# Minibinder design against a Panacea domain-containing protein

Target, a Panacea domain-containing protein: MTIRLDTAARFLCEQSGWSISNLQLQKLLYLAQVEHAARCNGAELVGDKFQAWDYGPVIPKLYGRLKMFGAGRVEDVFRDALTLKQESDSHESLATVWSDFGDVAPGELIEVTHWDRGGWAQRYEPGIRSIPIRQTDIIEEARNRSEYADEWRSVIAA

Starting binder: MKITKKEYEKAEKYVDELFKEYEKNGENIKDLTEDEFAEILFAREPDFKYPNPYKHKIEVFKELMKELK

Computed backbone of the complex, before any changes:
Amino acid sequence: MTIRLDTAARFLCEQSGWSISNLQLQKLLYLAQVEHAARCNGAELVGDKFQAWDYGPVIPKLYGRLKMFGAGRVEDVFRDALTLKQESDSHESLATVWSDFGDVAPGELIEVTHWDRGGWAQRYEPGIRSIPIRQTDIIEEARNRSEYADEWRSVIAA
Amino acid sequence: MKITKKEYEKAEKYVDELFKEYEKNGENIKDLTEDEFAEILFAREPDFKYPNPYKHKIEVFKELMKELK
Repeated sequence: MTIRLDTAARFLCEQSGWSISNLQLQKLLYLAQVEHAARCNGAELVGDKFQAWDYGPVIPKLYGRLKMFGAGRVEDVFRDALTLKQESDSHESLATVWSDFGDVAPGELIEVTHWDRGGWAQRYEPGIRSIPIRQTDIIEEARNRSEYADEWRSVIAA
Repeated sequence: MKITKKEYEKAEKYVDELFKEYEKNGENIKDLTEDEFAEILFAREPDFKYPNPYKHKIEVFKELMKELK
């Protein structure tokens, strides 16, 4: 069973102290979907679909809602959000992604989601925004991230 | 891995147009960071005129900033 998109989005924004942008939120949500697939035998964290856009994975419906903030910080528009139970797998997936990627700079978040062994790279075609990144692509990315950890961790090393 | 000349020139036109907007508004483009550039790119999607992946546009941006120093 998935959680609401607003629940996942608000959680990440709250962890940041509401300091993250639309860009950062989209990439963190994608990475949480990958983390959840790894942790929970291929399960989806959110039911919303990611697409392969020019600058990485995006949930189009969410992008449209957050476009009003431009390049700035996202404000609380997540009216449907519920509280996550701290012992849940969904909470653990989101908390892990925040711990691992919460301090990663915007350009590096794009780069880590552009990874050649990831789902975005498998689907992306320049100028075509409607190409879905399938959950099977995300499951494969989760496996590859475990096996080829050195490849993508060097992008975010500080 | 390889960026073609046509792909580079397409990305270059995007970056040149963006920098002309900054000049028209009186802002100093040499203060723009790579992170700010990434945020500006993402906020402006879709780009139907110059569709390129991030790696093309960031490469152009980096080269231009070298020339400004």

Every structure and binding outcome here is a prediction drawn from a modelled interface, not a measurement.

## The binder's second helix and the surface around target Y55 and Y63

Round 1 tried A43Y+P53V, which gave a far poorer predicted binder than the starting baseline. Binder A43, in helix 2, had rested against target G70 and A71 while its backbone hydrogen-bonded to target Y63. In the binder's loop, P53 had packed against target W120 and Y124. The variant could not be placed reliably; crowding by the bulky tyrosine is one possible reason.

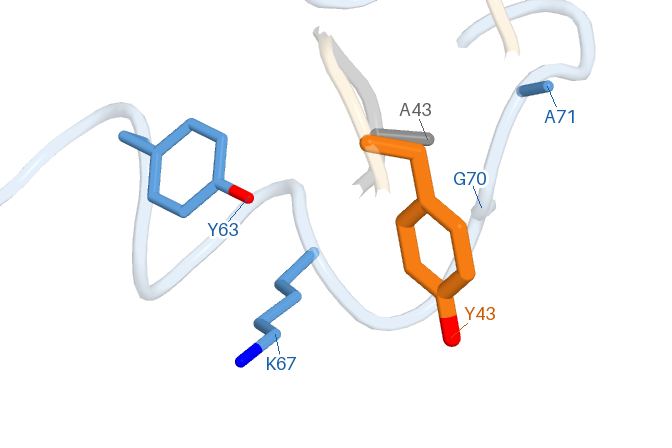
A43Y near target Y63, K67, G70 and A71, with the old side chain gray, the new one orange and target residues blue. In every panel, a dashed line is a polar contact in that particular model; the text follows the consensus of the predictions, so the two can differ.

In round 2, L41V+F42L was predicted to destabilize the complex severely. On binder helix 2, L41 had touched target Y55, and F42 had nestled among target N22, L23, Q26, V58 and Y63. No dependable pose emerged, perhaps because the smaller side chains left this surface poorly filled.

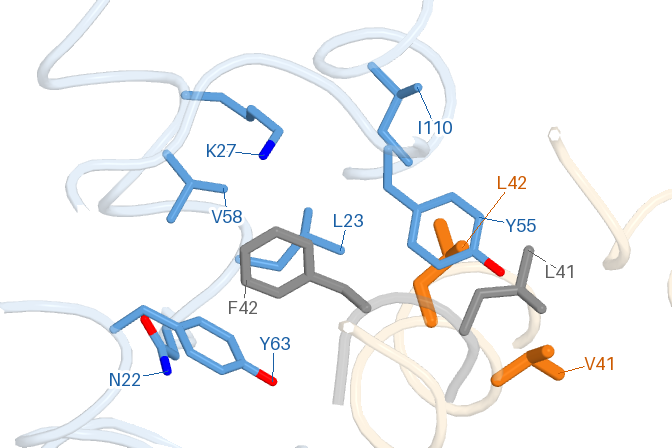
L41V+F42L among target N22, L23, Y55, V58 and Y63.

Round 3 introduced I40L+K57M, and the modelled interaction got stronger. Binder position 40 made no steady target contact before or after. In helix 3, M57 gave up the lysine's hydrogen bond to target Y55 but still packed against it, suggesting that an uncharged, flexible chain suits that ring. Elsewhere, binder D35 gained a hydrogen bond to the target G107 backbone and binder P46 met target W53, while a few other contacts lapsed. Both mutations entered the baseline.

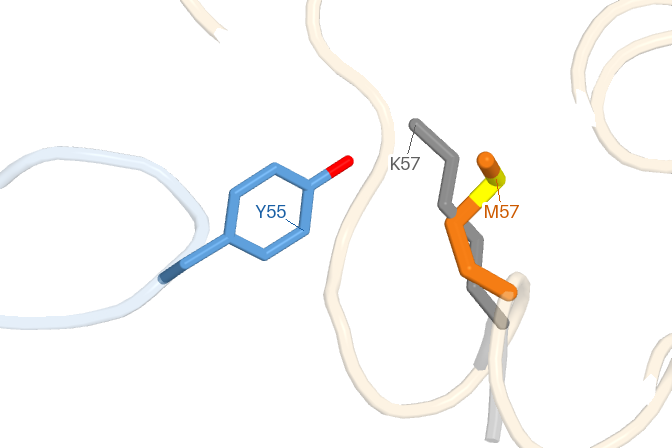
K57M beside target Y55.

With P46E+M57Y, round 4 produced a poorer predicted binder than this new baseline. Binder E46, in helix 2, kept the proline's contacts with target W53 and Y63 and added a salt bridge to target K67, and binder Y57 still lay against target Y55. However, binder N52 lost its backbone hydrogen bonds to target D54 and Y55, which may have outweighed the new charge pair.

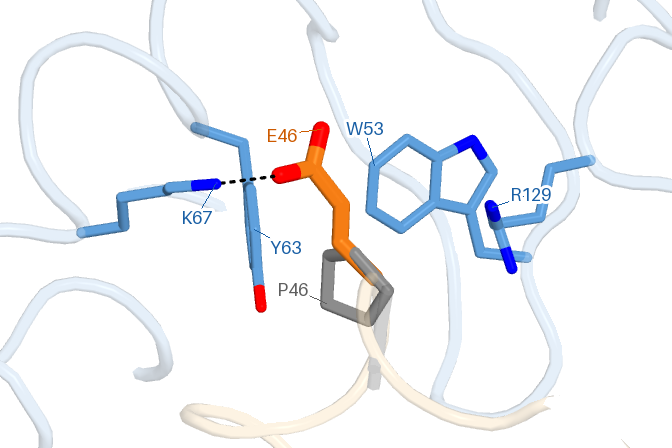
P46E with target W53, Y63, K67 and R129.

## Helix 2 between target P106 and the G70–A71 loop

Round 5 applied A38R+A43L, and the modelled interaction became much weaker. Binder A38 had only grazed the target, whereas R38 packed against target G107 and I110. Binder L43 kept its backbone bond to target Y63 and its contact with G70 but lost A71, and binder E39 slipped off target P106. The larger side chains may have kept the helix from seating closely.

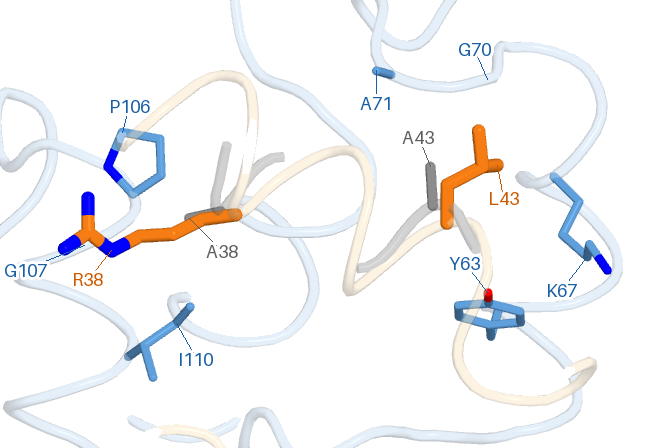
A38R+A43L near target Y63, G70, A71, G107 and I110.

E39D+P51I, in round 6, was predicted to destabilize the complex. The shorter binder D39 still hydrogen-bonded to target S21 and touched P106, but exchanged target L23 for A71. In the binder's loop, I51 lost the proline's packing against target P126 and G127 and merely brushed target D54. Shorter reach or an altered loop could each account for the setback.

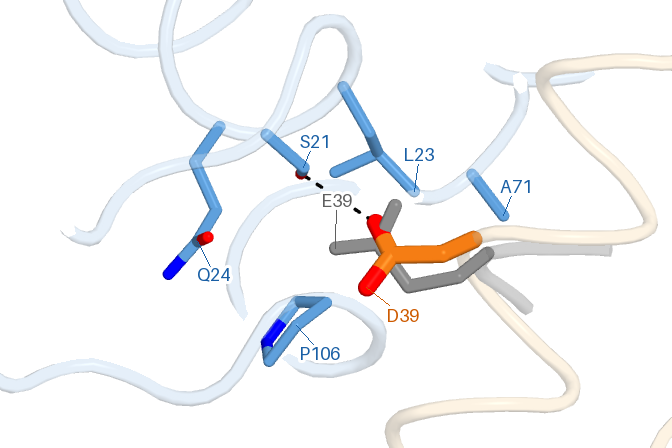
E39D alongside target S21, L23, A71 and P106.

Round 7 combined A38M+D47E and yielded a much poorer predicted binder. Binder M38 reached target I110, but lengthening D47, late in helix 2, removed its salt bridge with target K67 and left only a glancing contact with target R129. Binder M57 also left target Y55. Keeping the negative charge was apparently not enough to keep the salt bridge.

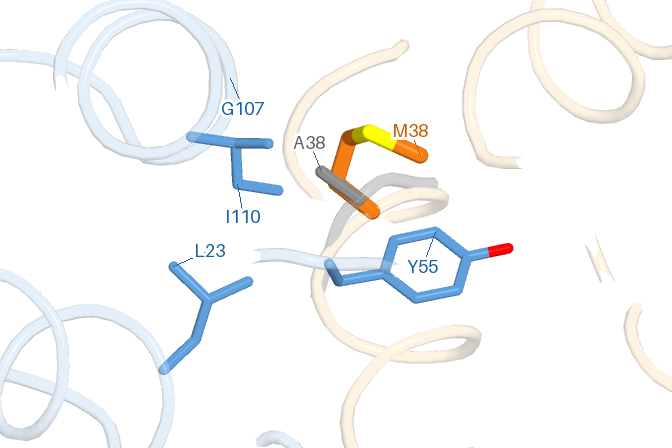
A38M facing target L23, Y55, G107 and I110.

Under L41I+F42M in round 8, the modelled interaction grew far weaker. The model found no trustworthy arrangement to compare with the packing of binder L41 on target Y55, or of binder F42 around target L23 and Y63. Both replacements were hydrophobic, so side-chain shape probably mattered at one or both positions.

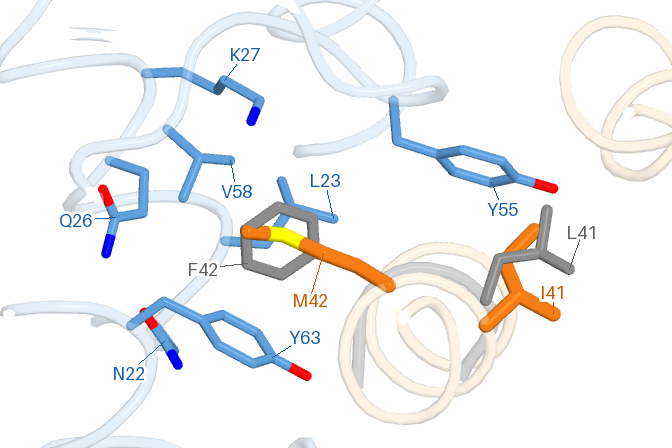
L41I+F42M amid target L23, Q26, Y55, V58 and Y63.

Round 9 tested A43L+Y54Q, a pair predicted to destabilize the complex greatly. It enlarged the binder alanine facing target G70 and A71 and removed the helix 3 ring that had lain against target Y55, I110 and E111. The binder's placement became uncertain, and either change could have been responsible.

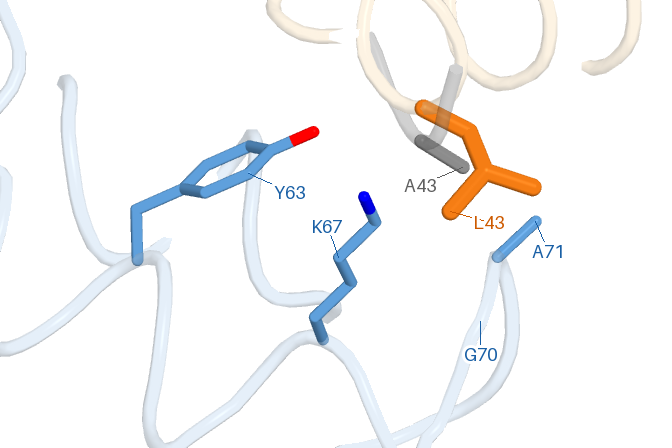
A43L next to target Y63, K67, G70 and A71.

The D35K+F42A variant of round 10 was a far poorer predicted binder. Binder D35, in helix 2, had touched target P106 and hydrogen-bonded to the G107 backbone. Lysine's side chain cannot accept a hydrogen bond, and alanine at binder position 42 supplies little of phenylalanine's packing surface. Without a credible pose, both explanations remained inferences.

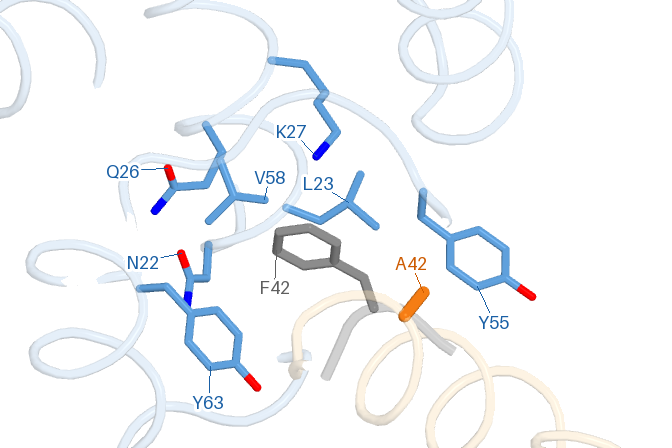
F42A surrounded by target N22, L23, Q26, V58 and Y63.

In round 11, D35L+A43V made the modelled interaction much weaker. Leucine removed the binder carboxylate near target G107, while valine put a branched side chain, less suited to helices, opposite target G70 and A71. The new contacts could not be resolved, but even modest growth at binder position 43 may be costly.

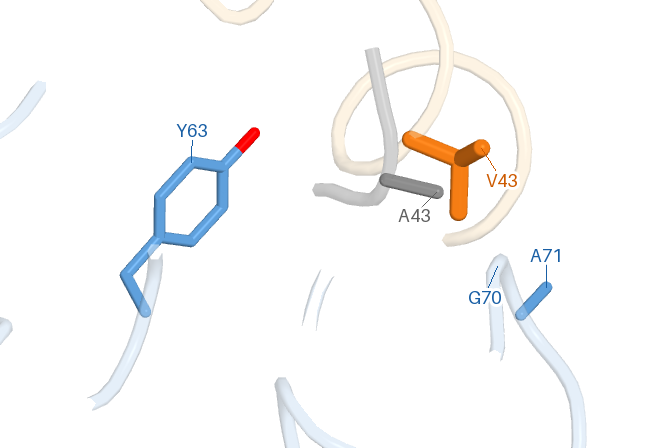
A43V opposite target Y63, G70 and A71.

## The binder's loop and its flanking helices

Round 12 brought in D47S+Y54K, which was predicted to destabilize the complex sharply. Serine lacked the charge that had paired binder D47 with target K67, and lysine lacked the ring that binder Y54 had set against target Y55, I110 and E111. Lysine might in principle pair with target E111, but the model offered no firm pose to support that.

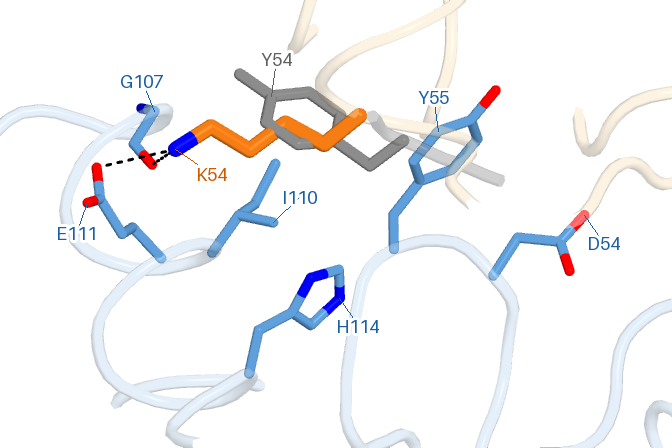
Y54K near target Y55, I110, E111 and H114.

E39P+F42Q made round 13's design a much poorer predicted binder. Proline removed the binder side chain that had hydrogen-bonded to target S21 and may have distorted helix 2. Glutamine put a polar amide where the binder's ring had met target L23, V58 and Y63. The variant had no convincing placement.

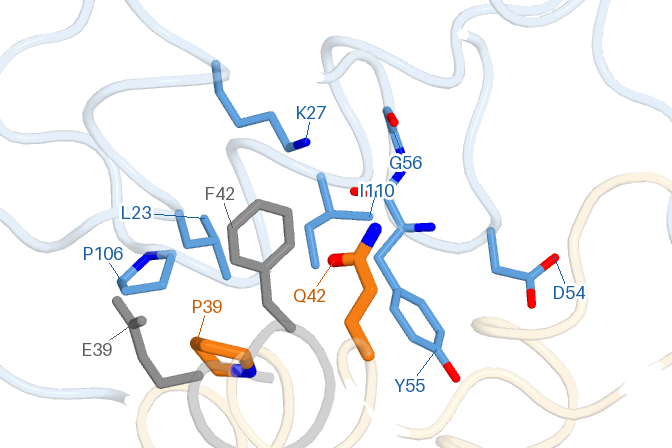
E39P+F42Q overlaid on the baseline pose, with target L23, K27, Y55, P106 and I110.

In round 14, P46S+P51G was predicted to stabilize the complex. Binder S46 gave up target W53 but stayed against target Y63 and formed a backbone hydrogen bond to it. Binder G51 shed the proline's packing on target P126 and G127. Backbone hydrogen bonds also appeared from binder E45 to target Y63 and from binder F48 to target R129, although binder N52 lost one to target Y55. Replacing the prolines may have let the helix end and loop settle more favorably, but neither mutation was tested alone. Both joined the baseline.

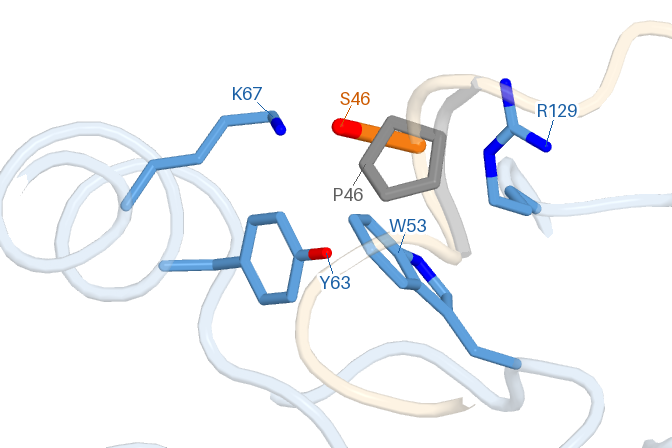
P46S with target W53, Y63, K67 and R129.

Round 15 added E34K+Y50L to the updated baseline, and the modelled interaction got far weaker. Neither binder E34, in helix 2, nor Y50, in the loop, had touched the target consistently, yet the variant could not be positioned with confidence. The contacts did not explain this result.

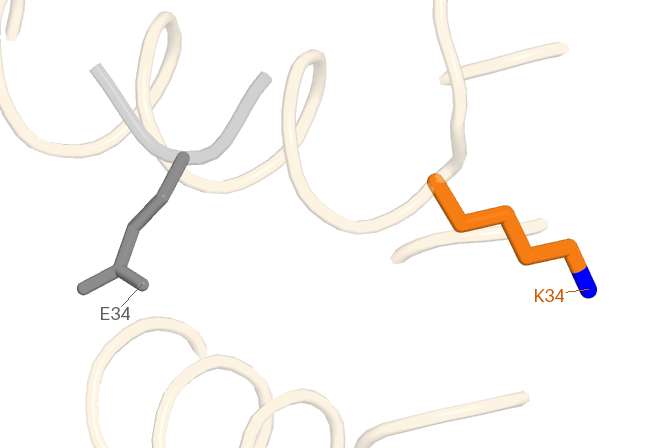
E34K overlaid on the baseline pose, with no target residue near enough to draw.

N52L+P53T, in round 16, gave a poorer predicted binder. Binder loop position 52 still only skimmed target D54, Y55 and Y124, while position 53 moved from target P126 to Y124. Despite some gains elsewhere, binder D35 lost its bond to target G107 and binder Y54 lost target Y55, hinting that the loop influenced how both helices sat.

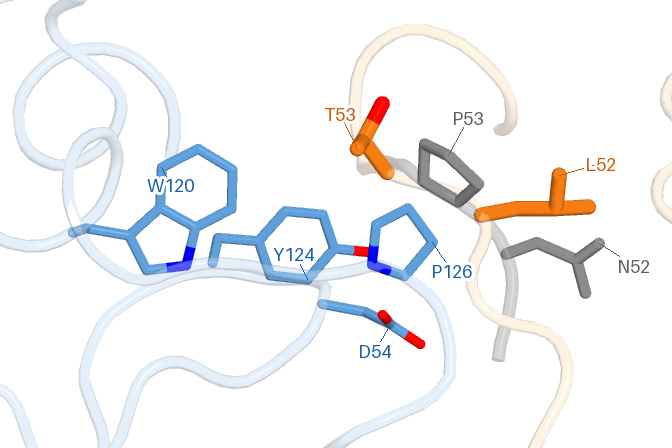
N52L+P53T beside target D54, W120, Y124 and P126.

Round 17's L40A+E45V was predicted to destabilize the complex heavily. Binder L40 had scarcely reached target A71, but E45, on the same helix, had packed against target W53 and Y55, hydrogen-bonded to the backbone of target D54 and Y55, and linked through its own backbone to target Y63 and R129. No reliable pose remained. Losing the glutamate was the likelier cause, even though its charge had sat close to that of target D54.

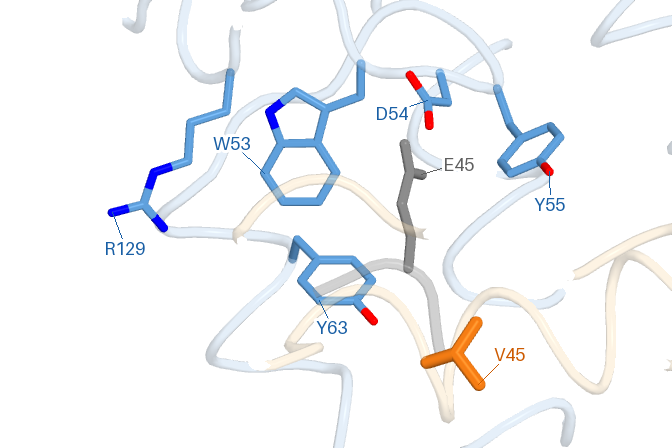
E45V among target W53, D54, Y55, Y63 and R129.

With A43Y+M57I in round 18, the modelled interaction weakened greatly. Binder Y43 gained packing and a backbone hydrogen bond with target K67 but lost target A71, and the branched binder I57 hardly met target Y55. The bond from binder D35 to target G107 also disappeared. The added contacts seemingly could not repay the disturbed fit.

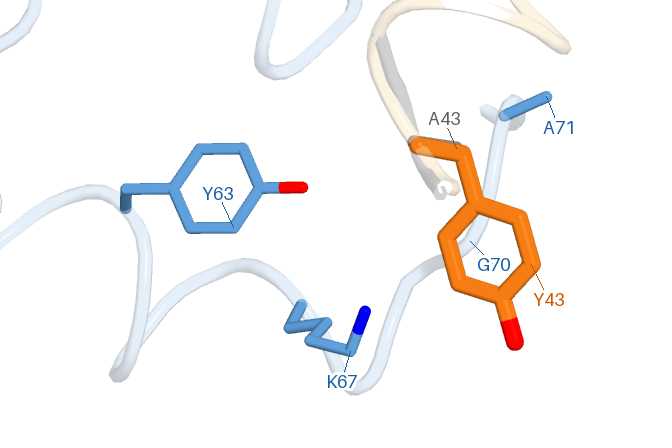
A43Y facing target Y63, K67, G70 and A71.

Round 19 paired E34K+A38S, resulting in a far poorer predicted binder. Binder E34 had no steady target partner, and A38 had only light contact with target L23, G107 and I110. These contacts explained little, and the variant's pose was uncertain. E34K was shared with round 15, so the charge reversal was a suspect, though never isolated.

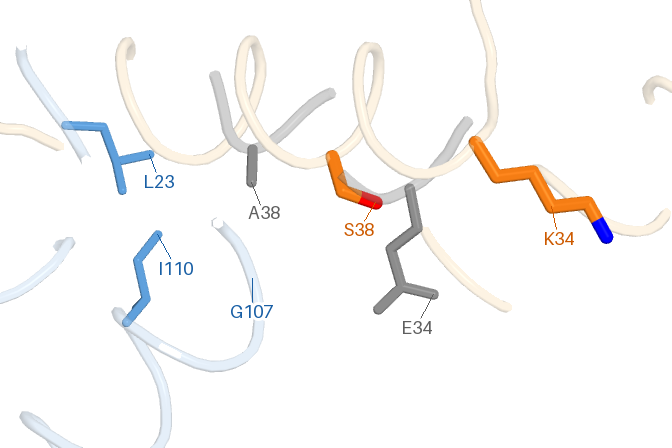
E34K+A38S overlaid on the baseline pose, with target L23, G107 and I110.

## The whole interface

The best design came from round 14 and carried I40L+P46S+P51G+K57M. It was a far better predicted binder than the starting design.

Final binder: MKITKKEYEKAEKYVDELFKEYEKNGENIKDLTEDEFAELLFARESDFKYGNPYKHMIEVFKELMKELK

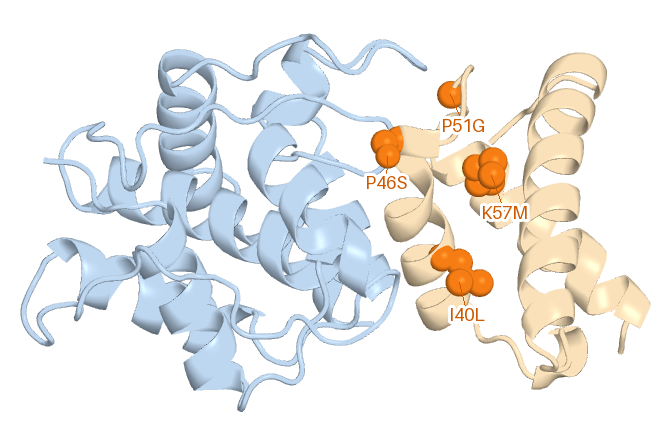
The final complex, with the target pale blue, the binder pale orange and side chains that differ from the start as orange spheres.

Because mutations always came in pairs, preferences at single positions are inferences. The predictions favor an interface carried by binder helix 2, with phenylalanine at 42 against target N22, L23, Q26, V58 and Y63, and a small alanine at 43 against target G70 and A71. They also favor keeping the binder's acidic residues at their existing lengths: D35 at the target G107 backbone, E39 at target S21, E45 at the backbone of target D54 and Y55, and D47 at target K67.

Around target Y55, the favored binder residues are leucine at 41, tyrosine at 54 and methionine at 57, all offering nonpolar or aromatic surface. Serine at binder position 46 with glycine at 51 is preferred to the original prolines, whereas binder P53 is best retained.

The predictions argue against replacing binder F42 or Y54, enlarging A38 or A43, and reversing the charge of E34. They also caution against judging a design by an added contact, since new interactions with target K67, I110 or H114 repeatedly appeared in poorer predicted binders that had lost established contacts elsewhere.